The target is the type VI secretion system lipoprotein TssJ.

Target sequence: MHRRTLLRSAIVTSPWLAGLGGCASTAKSMPTPYAVSIKVDDGVNPDGRGQAAPILVKVFELKSSGNFETADYFALQDRDRETLAAELVNADQAILRSGEERTFKREAGLDSRAIGVIAGYRKLENARWRLVLPLKEPKQTNLYKVWQFSPSEQKVRIVIRKSGIELLPPT

Starting minibinder: QPLSKEELIKIVKGINRAYFELRRRRKARREEEESEEAEEEDEEIEEAFDRIWNPALYLAADA

The two are predicted to dock like this:
Amino acid sequence: MHRRTLLRSAIVTSPWLAGLGGCASTAKSMPTPYAVSIKVDDGVNPDGRGQAAPILVKVFELKSSGNFETADYFALQDRDRETLAAELVNADQAILRSGEERTFKREAGLDSRAIGVIAGYRKLENARWRLVLPLKEPKQTNLYKVWQFSPSEQKVRIVIRKSGIELLPPT
Amino acid sequence: QPLSKEELIKIVKGINRAYFELRRRRKARREEEESEEAEEEDEEIEEAFDRIWNPALYLAADA
Repeated sequence: MHRRTLLRSAIVTSPWLAGLGGCASTAKSMPTPYAVSIKVDDGVNPDGRGQAAPILVKVFELKSSGNFETADYFALQDRDRETLAAELVNADQAILRSGEERTFKREAGLDSRAIGVIAGYRKLENARWRLVLPLKEPKQTNLYKVWQFSPSEQKVRIVIRKSGIELLPPT
Repeated sequence: QPLSKEELIKIVKGINRAYFELRRRRKARREEEESEEAEEEDEEIEEAFDRIWNPALYLAADA
């Protein structure tokens, strides 16, 4: 008797439960998932001996980018809520080493329109330490198509280089 | 007791600010004085800063 197989089949794959779950949601305002992949180049952020030093990276989900684009670096590093106010939906951060890659994934809020990225270069004046990019607006569809819709993930590839943050072209 | 990832990130943020202030003060001093030797002094100061703070930076990156 394969009781674990029956339990898995009974719980997960009921066509009636899947149908009801699908009917409860609408694709008119479905959030768009996104993935921001950040790769740190070799030799980035050299210290006094020329060795690549770890770098702070922050990724912001924004309703709009005005405050993000005009803020100084330390306002965004240390006082992001106060600085971004109603524009801020979320902030993620990590300390990354040369050669490391990190991916930040979320479902975008329905009002989210931009992603902001900052990197804590030791020599801020020598690097493009800020980048903003648009998020796709939530896809709208009519009720007659809702049964077939699943939003595509917006994939963004970013490289932290010696000279600054760079958005790579789509593949 | 080991520091949390959040505490380590906070330390790194402090290091970033301290380094910025150090460089700002060095730049202001050089604009007041002509100094061909300023590059050597800046290198020595940066090495001393790194000796103090690099252990915390790498600990935070590894957490």

All structures and binding outcomes here are computational predictions, and none has been measured.

## Trial 1: Lys13Phe and Tyr19Lys

Both substitutions fall in the binder's first helix. Lys13 lies against the target's Leu56 and Gln77 and hydrogen-bonds to Gln77 and Gln93, despite the nearby positive charge of the target's Lys58. Tyr19 rests on the target's Arg122.

The variant is far inferior by the score to the starting design, which remains the reference, the best design so far. The prediction cannot place it reliably, so its contacts are unknown. Plausibly, phenylalanine forfeits the side-chain hydrogen bonds at 13, while lysine at 19 brings a like charge toward Arg122.

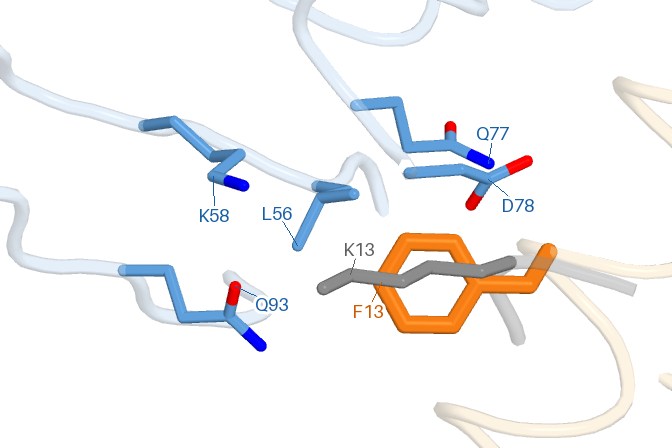
Lys13Phe, with the old side chain in gray, the new one in orange, and target residues Leu56, Lys58, Gln77, Asp78 and Gln93 in blue. Dashes in these pictures mark polar contacts in a single prediction; the discussion ignores those that don't recur across predictions.

## Trial 2: Asn16His and Tyr58Val

Asn16, in the first helix, hydrogen-bonds to the target's Gln77. Tyr58, in the second, lies on the target's Pro54 and Arg97 and bonds to its backbone at Ala52.

By the score this pair is superior, and both substitutions enter the reference. His16 touches the target's Phe74, Gly120 and Leu124 and hydrogen-bonds to the backbone of Tyr121 and Arg122. Val58 keeps only Pro54. Elsewhere, binder Phe20 and Glu46 gain the target's Lys123, and binder Phe49 gains Arg122. Histidine, a ring that both packs and hydrogen-bonds, may anchor this target loop, although valine's share is not separated.

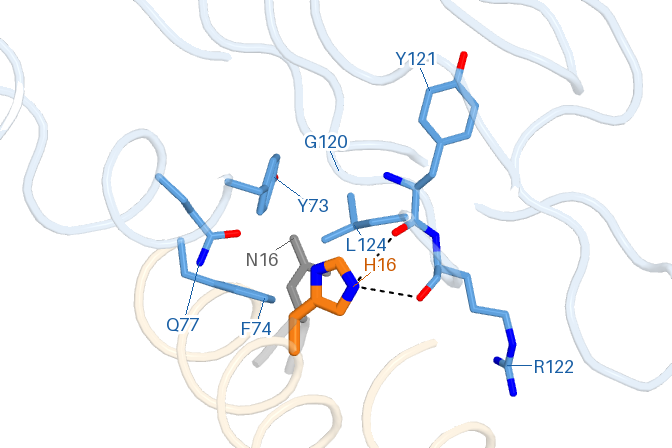
Asn16His with target residues Phe74, Gln77, Gly120, Tyr121, Arg122 and Leu124.

## Trial 3: Ala60Tyr and Ala61Gln

Near the end of the second helix, Ala60 grazes the target's Ile95, and Ala61 sits against its Pro54 and Arg97.

The result is far inferior by the score. Tyr60 lies on Ile95 and bonds to its backbone, while Gln61 keeps Arg97 but leaves Pro54. The binder's Val58 also loses Pro54, and its His16 loses the bond to Arg122. Larger side chains may shift a helix that alanines allow to sit close.

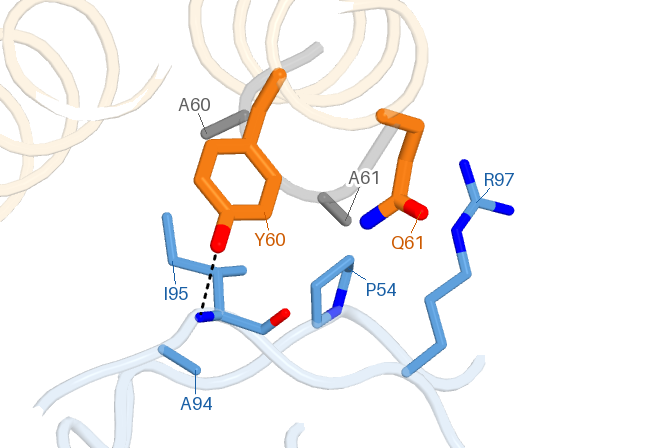
Ala61Gln and Ala60Tyr with target residues Pro54, Ala94, Ile95 and Arg97.

## Trial 4: Phe49Tyr and Ala60Val

Phe49, in the second helix, leans on the target's Arg122, while Ala60 only brushes its Ile95.

These modest enlargements prove far inferior by the score. Tyr49 still meets Arg122 and Val60 now presses on Ile95, but the binder's Ile9 loses Ile95 and its His16 loses the Arg122 bond. Crowding at 60 would fit the previous trial too, though the added hydroxyl at 49 may contribute.

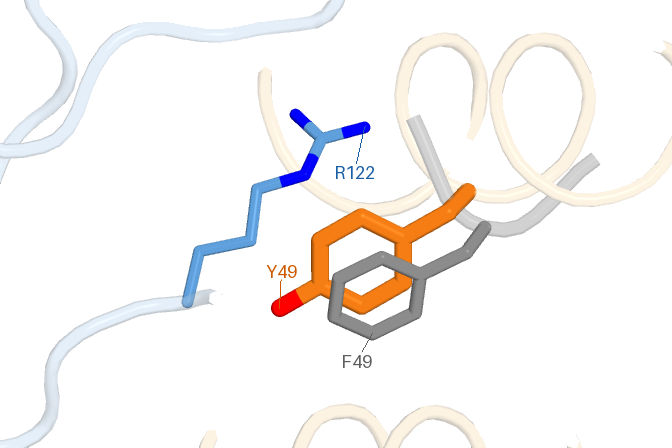
Phe49Tyr with the target's Arg122.

## Trial 5: Trp53Met and Val58Ile

In the second helix, Trp53 lies against the target's Arg122 and Val58 against its Pro54.

The score rates this variant inferior. Met53 finds no lasting partner, whereas Ile58 keeps Pro54. An aromatic face suits arginine's flat, charged end, so removing the tryptophan ring is the likelier cost.

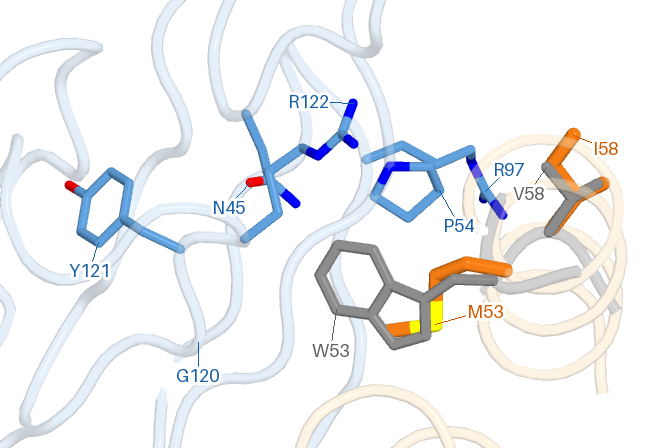
Trp53Met and Val58Ile with target residues Asn45, Pro54, Arg97 and Arg122.

## Trial 6: His16Asn and Phe20Asn

These rings sit one turn apart in the first helix. Both touch the target's Phe74 and Leu124. His16 also bonds to the target backbone at Tyr121 and Arg122, and Phe20 contacts Arg122 and Lys123.

With two asparagines, the design is far inferior by the score. Both still touch Phe74, and Asn16 returns to the target's Gln77, but neither reaches the stretch from Gly120 to Leu124. Asparagine seems too small to bridge these surfaces.

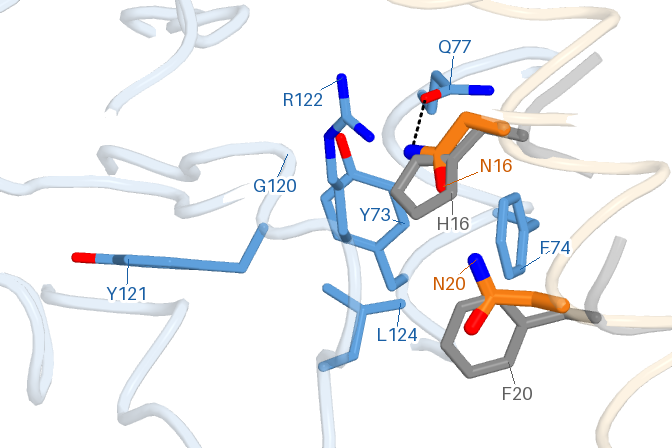
His16Asn and Phe20Asn with target residues Phe74, Gln77, Tyr121, Arg122 and Leu124.

## Trial 7: Glu46Lys and Ala61Gln

Glu46, in the second helix, forms salt bridges with the target's Arg122 and Lys123. Ala61 contacts the target's Pro54 and Arg97.

Against the reference, this pair is far inferior by the score. Lys46 loses both bridges and puts a positive charge beside Lys123. Gln61 touches the target's Ile95 and hydrogen-bonds to its Arg97 and Glu100, yet again gives up Pro54. Charge reversal probably hurts, but Gln61 also appeared in the unfavorable third trial.

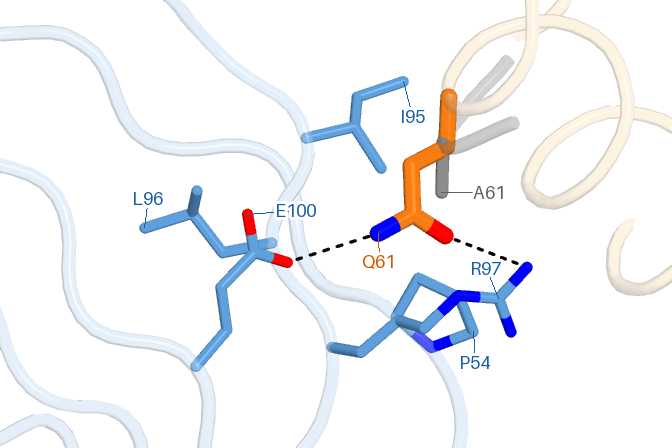
Ala61Gln with target residues Pro54, Ile95, Arg97 and Glu100.

## Trial 8: Phe49Glu and Asp62His

Phe49 rests on the target's Arg122, and Asp62, near the binder's C-terminus, forms a salt bridge with the target's Arg97.

By the score, the variant is far inferior. Glu49 hardly reaches Arg122, and His62 holds no stable contact. Both arginines thus lose a partner, which may explain the drop. An opposite charge at 49 does not guarantee a salt bridge.

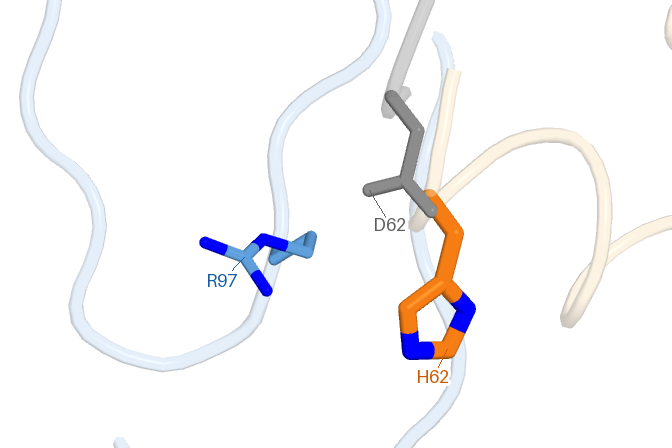
Asp62His with the target's Arg97.

## Trial 9: Glu46Gln and Phe49Gln

These second-helix residues share the target's Arg122, Glu46 by charge and Phe49 by packing. Glu46 also pairs with the target's Lys123.

The double glutamine comes out far inferior by the score. Gln46 touches the target's Gly48 and Arg122, and Gln49 hydrogen-bonds to Arg122. Neutral amides apparently cannot replace an acid and a ring together beside this positive loop.

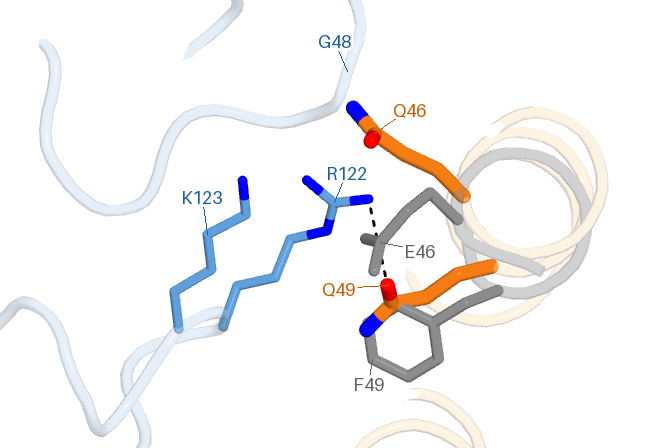
Glu46Gln and Phe49Gln with target residues Gly48, Arg122 and Lys123.

## Trial 10: Lys13Asp and Phe49Tyr

Lys13 reaches the target's Leu56, Gln77 and Gln93, passing near its Lys58. Phe49 lies on the target's Arg122.

This combination is inferior by the score. Asp13 touches Gln77 but loses Leu56 and the hydrogen bonds, and it meets a like charge in the target's Asp78. Tyr49 stays on Arg122. Together with the phenylalanine variant at 13, this suggests that lysine's long reach and polar tip outweigh repulsion from Lys58.

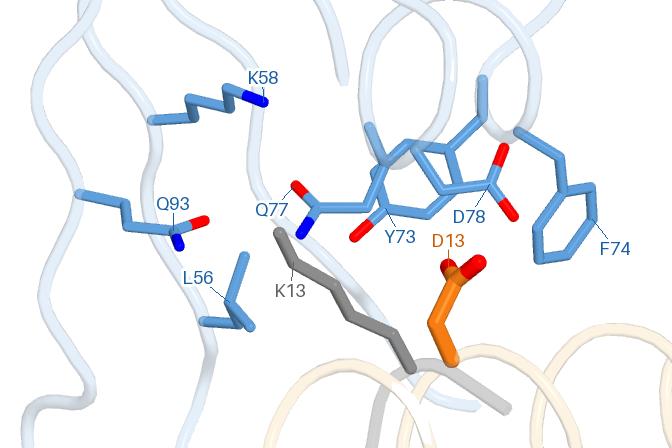
Lys13Asp with target residues Leu56, Lys58, Gln77, Asp78 and Gln93.

## Trial 11: Arg17Met and Leu57Gln

Arg17, in the first helix, lies on the target's Phe74 and forms a salt bridge with its Asp78. Leu57, in the second, spans the target's Pro54 and Ile95.

The score marks the pair as inferior. Met17 keeps Phe74 without the bridge. Gln57 touches Pro54 and bonds to its backbone but leaves Ile95. Either the lost charge pair or the thinner hydrophobic cover could be responsible.

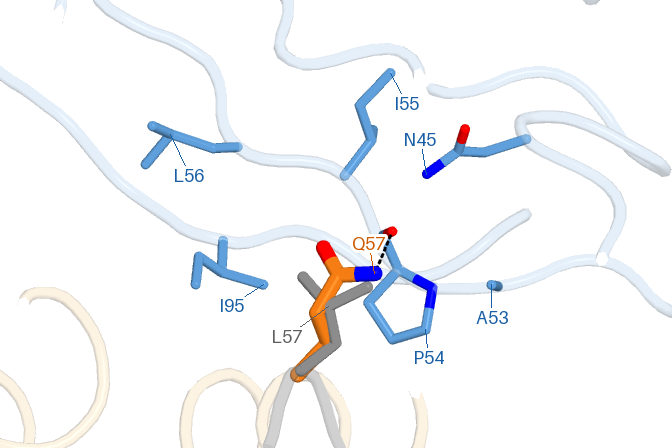
Leu57Gln with target residues Ala53, Pro54, Leu56 and Ile95.

## Trial 12: Phe20Val and Arg23Lys

In the first helix, Phe20 contacts the target's Phe74, Arg122, Lys123 and Leu124, while Arg23 pairs with its Glu125.

Here the design is inferior by the score. Val20 reaches only Phe74, as asparagine did, suggesting that hydrophobicity cannot make up for a missing ring. Lys23 loses the salt bridge and sits near the target's positive Lys123, so keeping the charge does not keep the interaction.

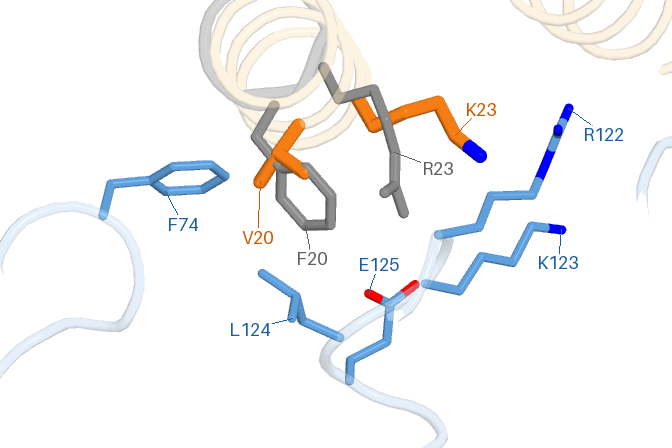
Phe20Val and Arg23Lys with target residues Phe74, Arg122, Lys123, Leu124 and Glu125.

## Trial 13: Tyr19Asn and Asp50Val

Tyr19 lightly touches the target's Arg122 and Lys123. Asp50, in the second helix, forms a salt bridge with Arg122 and bonds to the target backbone at Gly48, close to the target's Asp47.

The outcome is far inferior by the score. Asn19 has no persistent contact, and Val50 merely rests on Asp47. Relief from like-charge repulsion probably does not repay two lost polar interactions, although removing the tyrosine may matter too.

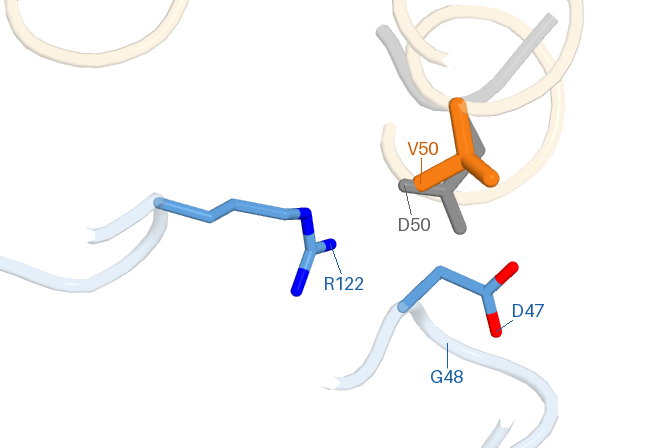
Asp50Val with target residues Asp47, Gly48 and Arg122.

## Trial 14: His16Arg and Ala28Glu

His16 fits against the target's Phe74, Gly120 and Leu124, bonding to the backbone of Tyr121 and Arg122. Ala28, farther along the first helix, has no regular target contact.

Judged by the score, this variant is far inferior. Arg16 keeps the packing, adds the target's Tyr73 and Arg122, and retains the Tyr121 bond, but loses the Arg122 bond. Glu28 remains out of contact. A long cation may suit this positive loop less well than a compact ring, even while touching more of the target.

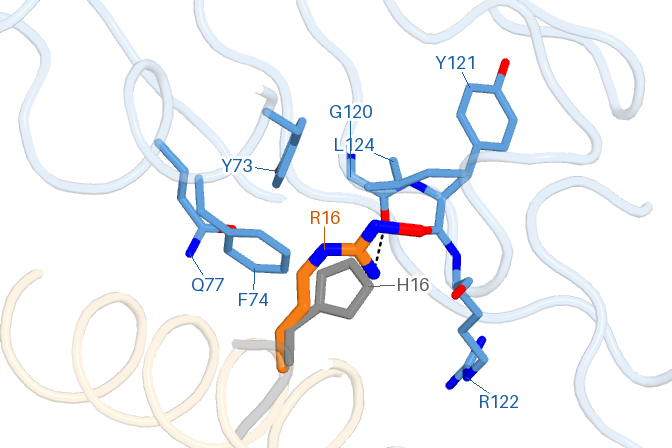
His16Arg with target residues Tyr73, Phe74, Gly120, Tyr121, Arg122 and Leu124.

## Trial 15: Arg17His and Phe49Gln

Arg17 lies on the target's Phe74 and pairs with its Asp78. Phe49 sits against the target's Arg122.

The score places this design far below the reference, as another inferior variant. His17 keeps Phe74 but offers Asp78 only a hydrogen bond, and Gln49 still touches Arg122. As with methionine at 17, the missing salt bridge is a plausible cost, here confounded with the lost ring at 49.

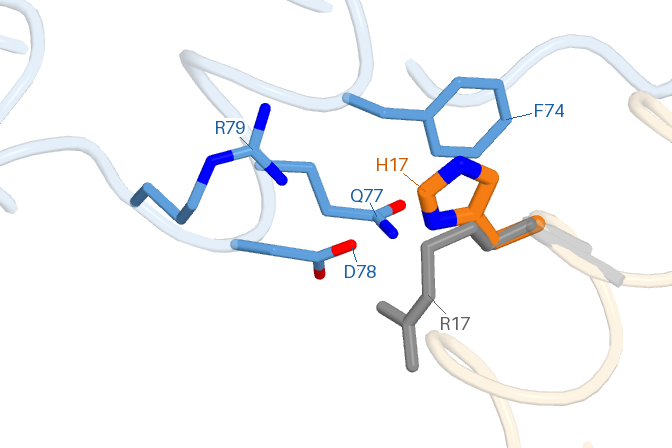
Arg17His with target residues Phe74, Gln77, Asp78 and Arg79.

## Trial 16: Phe20His and Asn54Thr

Phe20 touches the target's Phe74, Arg122, Lys123 and Leu124. Asn54, in the second helix, hydrogen-bonds to the target's Asp47.

This pair is superior by the score, and both substitutions join the reference. His20 keeps Phe74, Lys123 and Leu124 and adds a hydrogen bond to the backbone of Arg122. Thr54 only skims the target's Asp47 and Ala53. Unlike asparagine or valine at 20, histidine preserves a ring's reach, and its added bond is the likelier source of the gain, though neither substitution is tested alone.

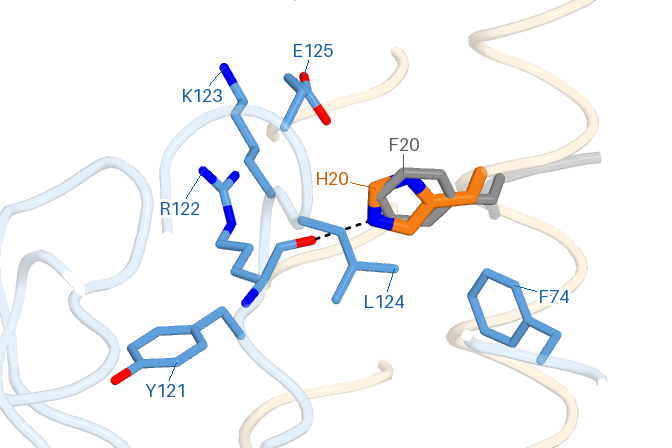
Phe20His with target residues Phe74, Arg122, Lys123 and Leu124.

## Trial 17: Lys27Arg and Val58Glu

Lys27, in the first helix, makes no sustained target contact. Val58 rests on the target's Pro54.

The variant is about level with the reference by the score, and neither substitution is kept. Arg27 stays out of contact. Glu58 retains Pro54 and gains a salt bridge and a backbone hydrogen bond with the target's Arg97. The contacts do not explain why these additions bring no gain.

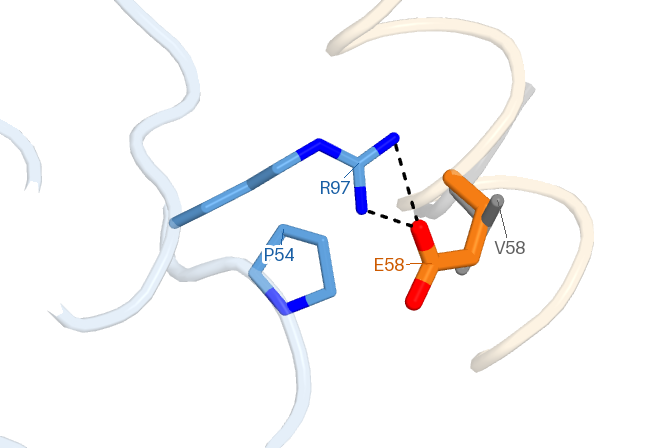
Val58Glu with target residues Pro54 and Arg97.

## What TssJ wants from a binder

The best design comes from trial 16 and carries Asn16His, Phe20His, Asn54Thr and Tyr58Val. It is superior to the start by the score, and its interface is predicted with confidence.

Final sequence: QPLSKEELIKIVKGIHRAYHELRRRRKARREEEESEEAEEEDEEIEEAFDRIWTPALVLAADA

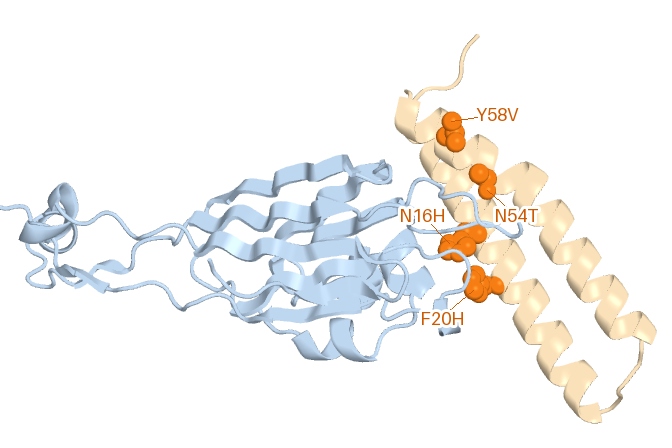
The final complex, with the target in pale blue, the binder in pale orange, and side chains that differ from the start as orange spheres.

Because substitutions came in pairs, preferences at single positions are inferences. On the binder's first helix, the predictions favor histidines at 16 and 20, which pack on the target's Phe74 and Leu124 while hydrogen-bonding to its backbone around Arg122. They also favor a long, polar-tipped Lys13 for the target's Gln77 and Gln93, and arginines at 17 and 23 for its Asp78 and Glu125.

The target's Arg122 appears to be the hub, best surrounded by the binder's acidic Glu46 and Asp50 and aromatic Tyr19, Phe49 and Trp53. Around the target's Pro54 and Ile95, the predictions favor hydrophobic Leu57 and small alanines at 60 and 61, with the binder's Asp62 facing the target's Arg97. Binder position 58 accepts valine or glutamate about equally.

The predictions disfavor enlarging binder positions 60 and 61, removing the rings at 16, 20, 49 or 53, breaking existing salt bridges, and adding positive charge at 16, 19 or 46 beside the target's Arg122 and Lys123.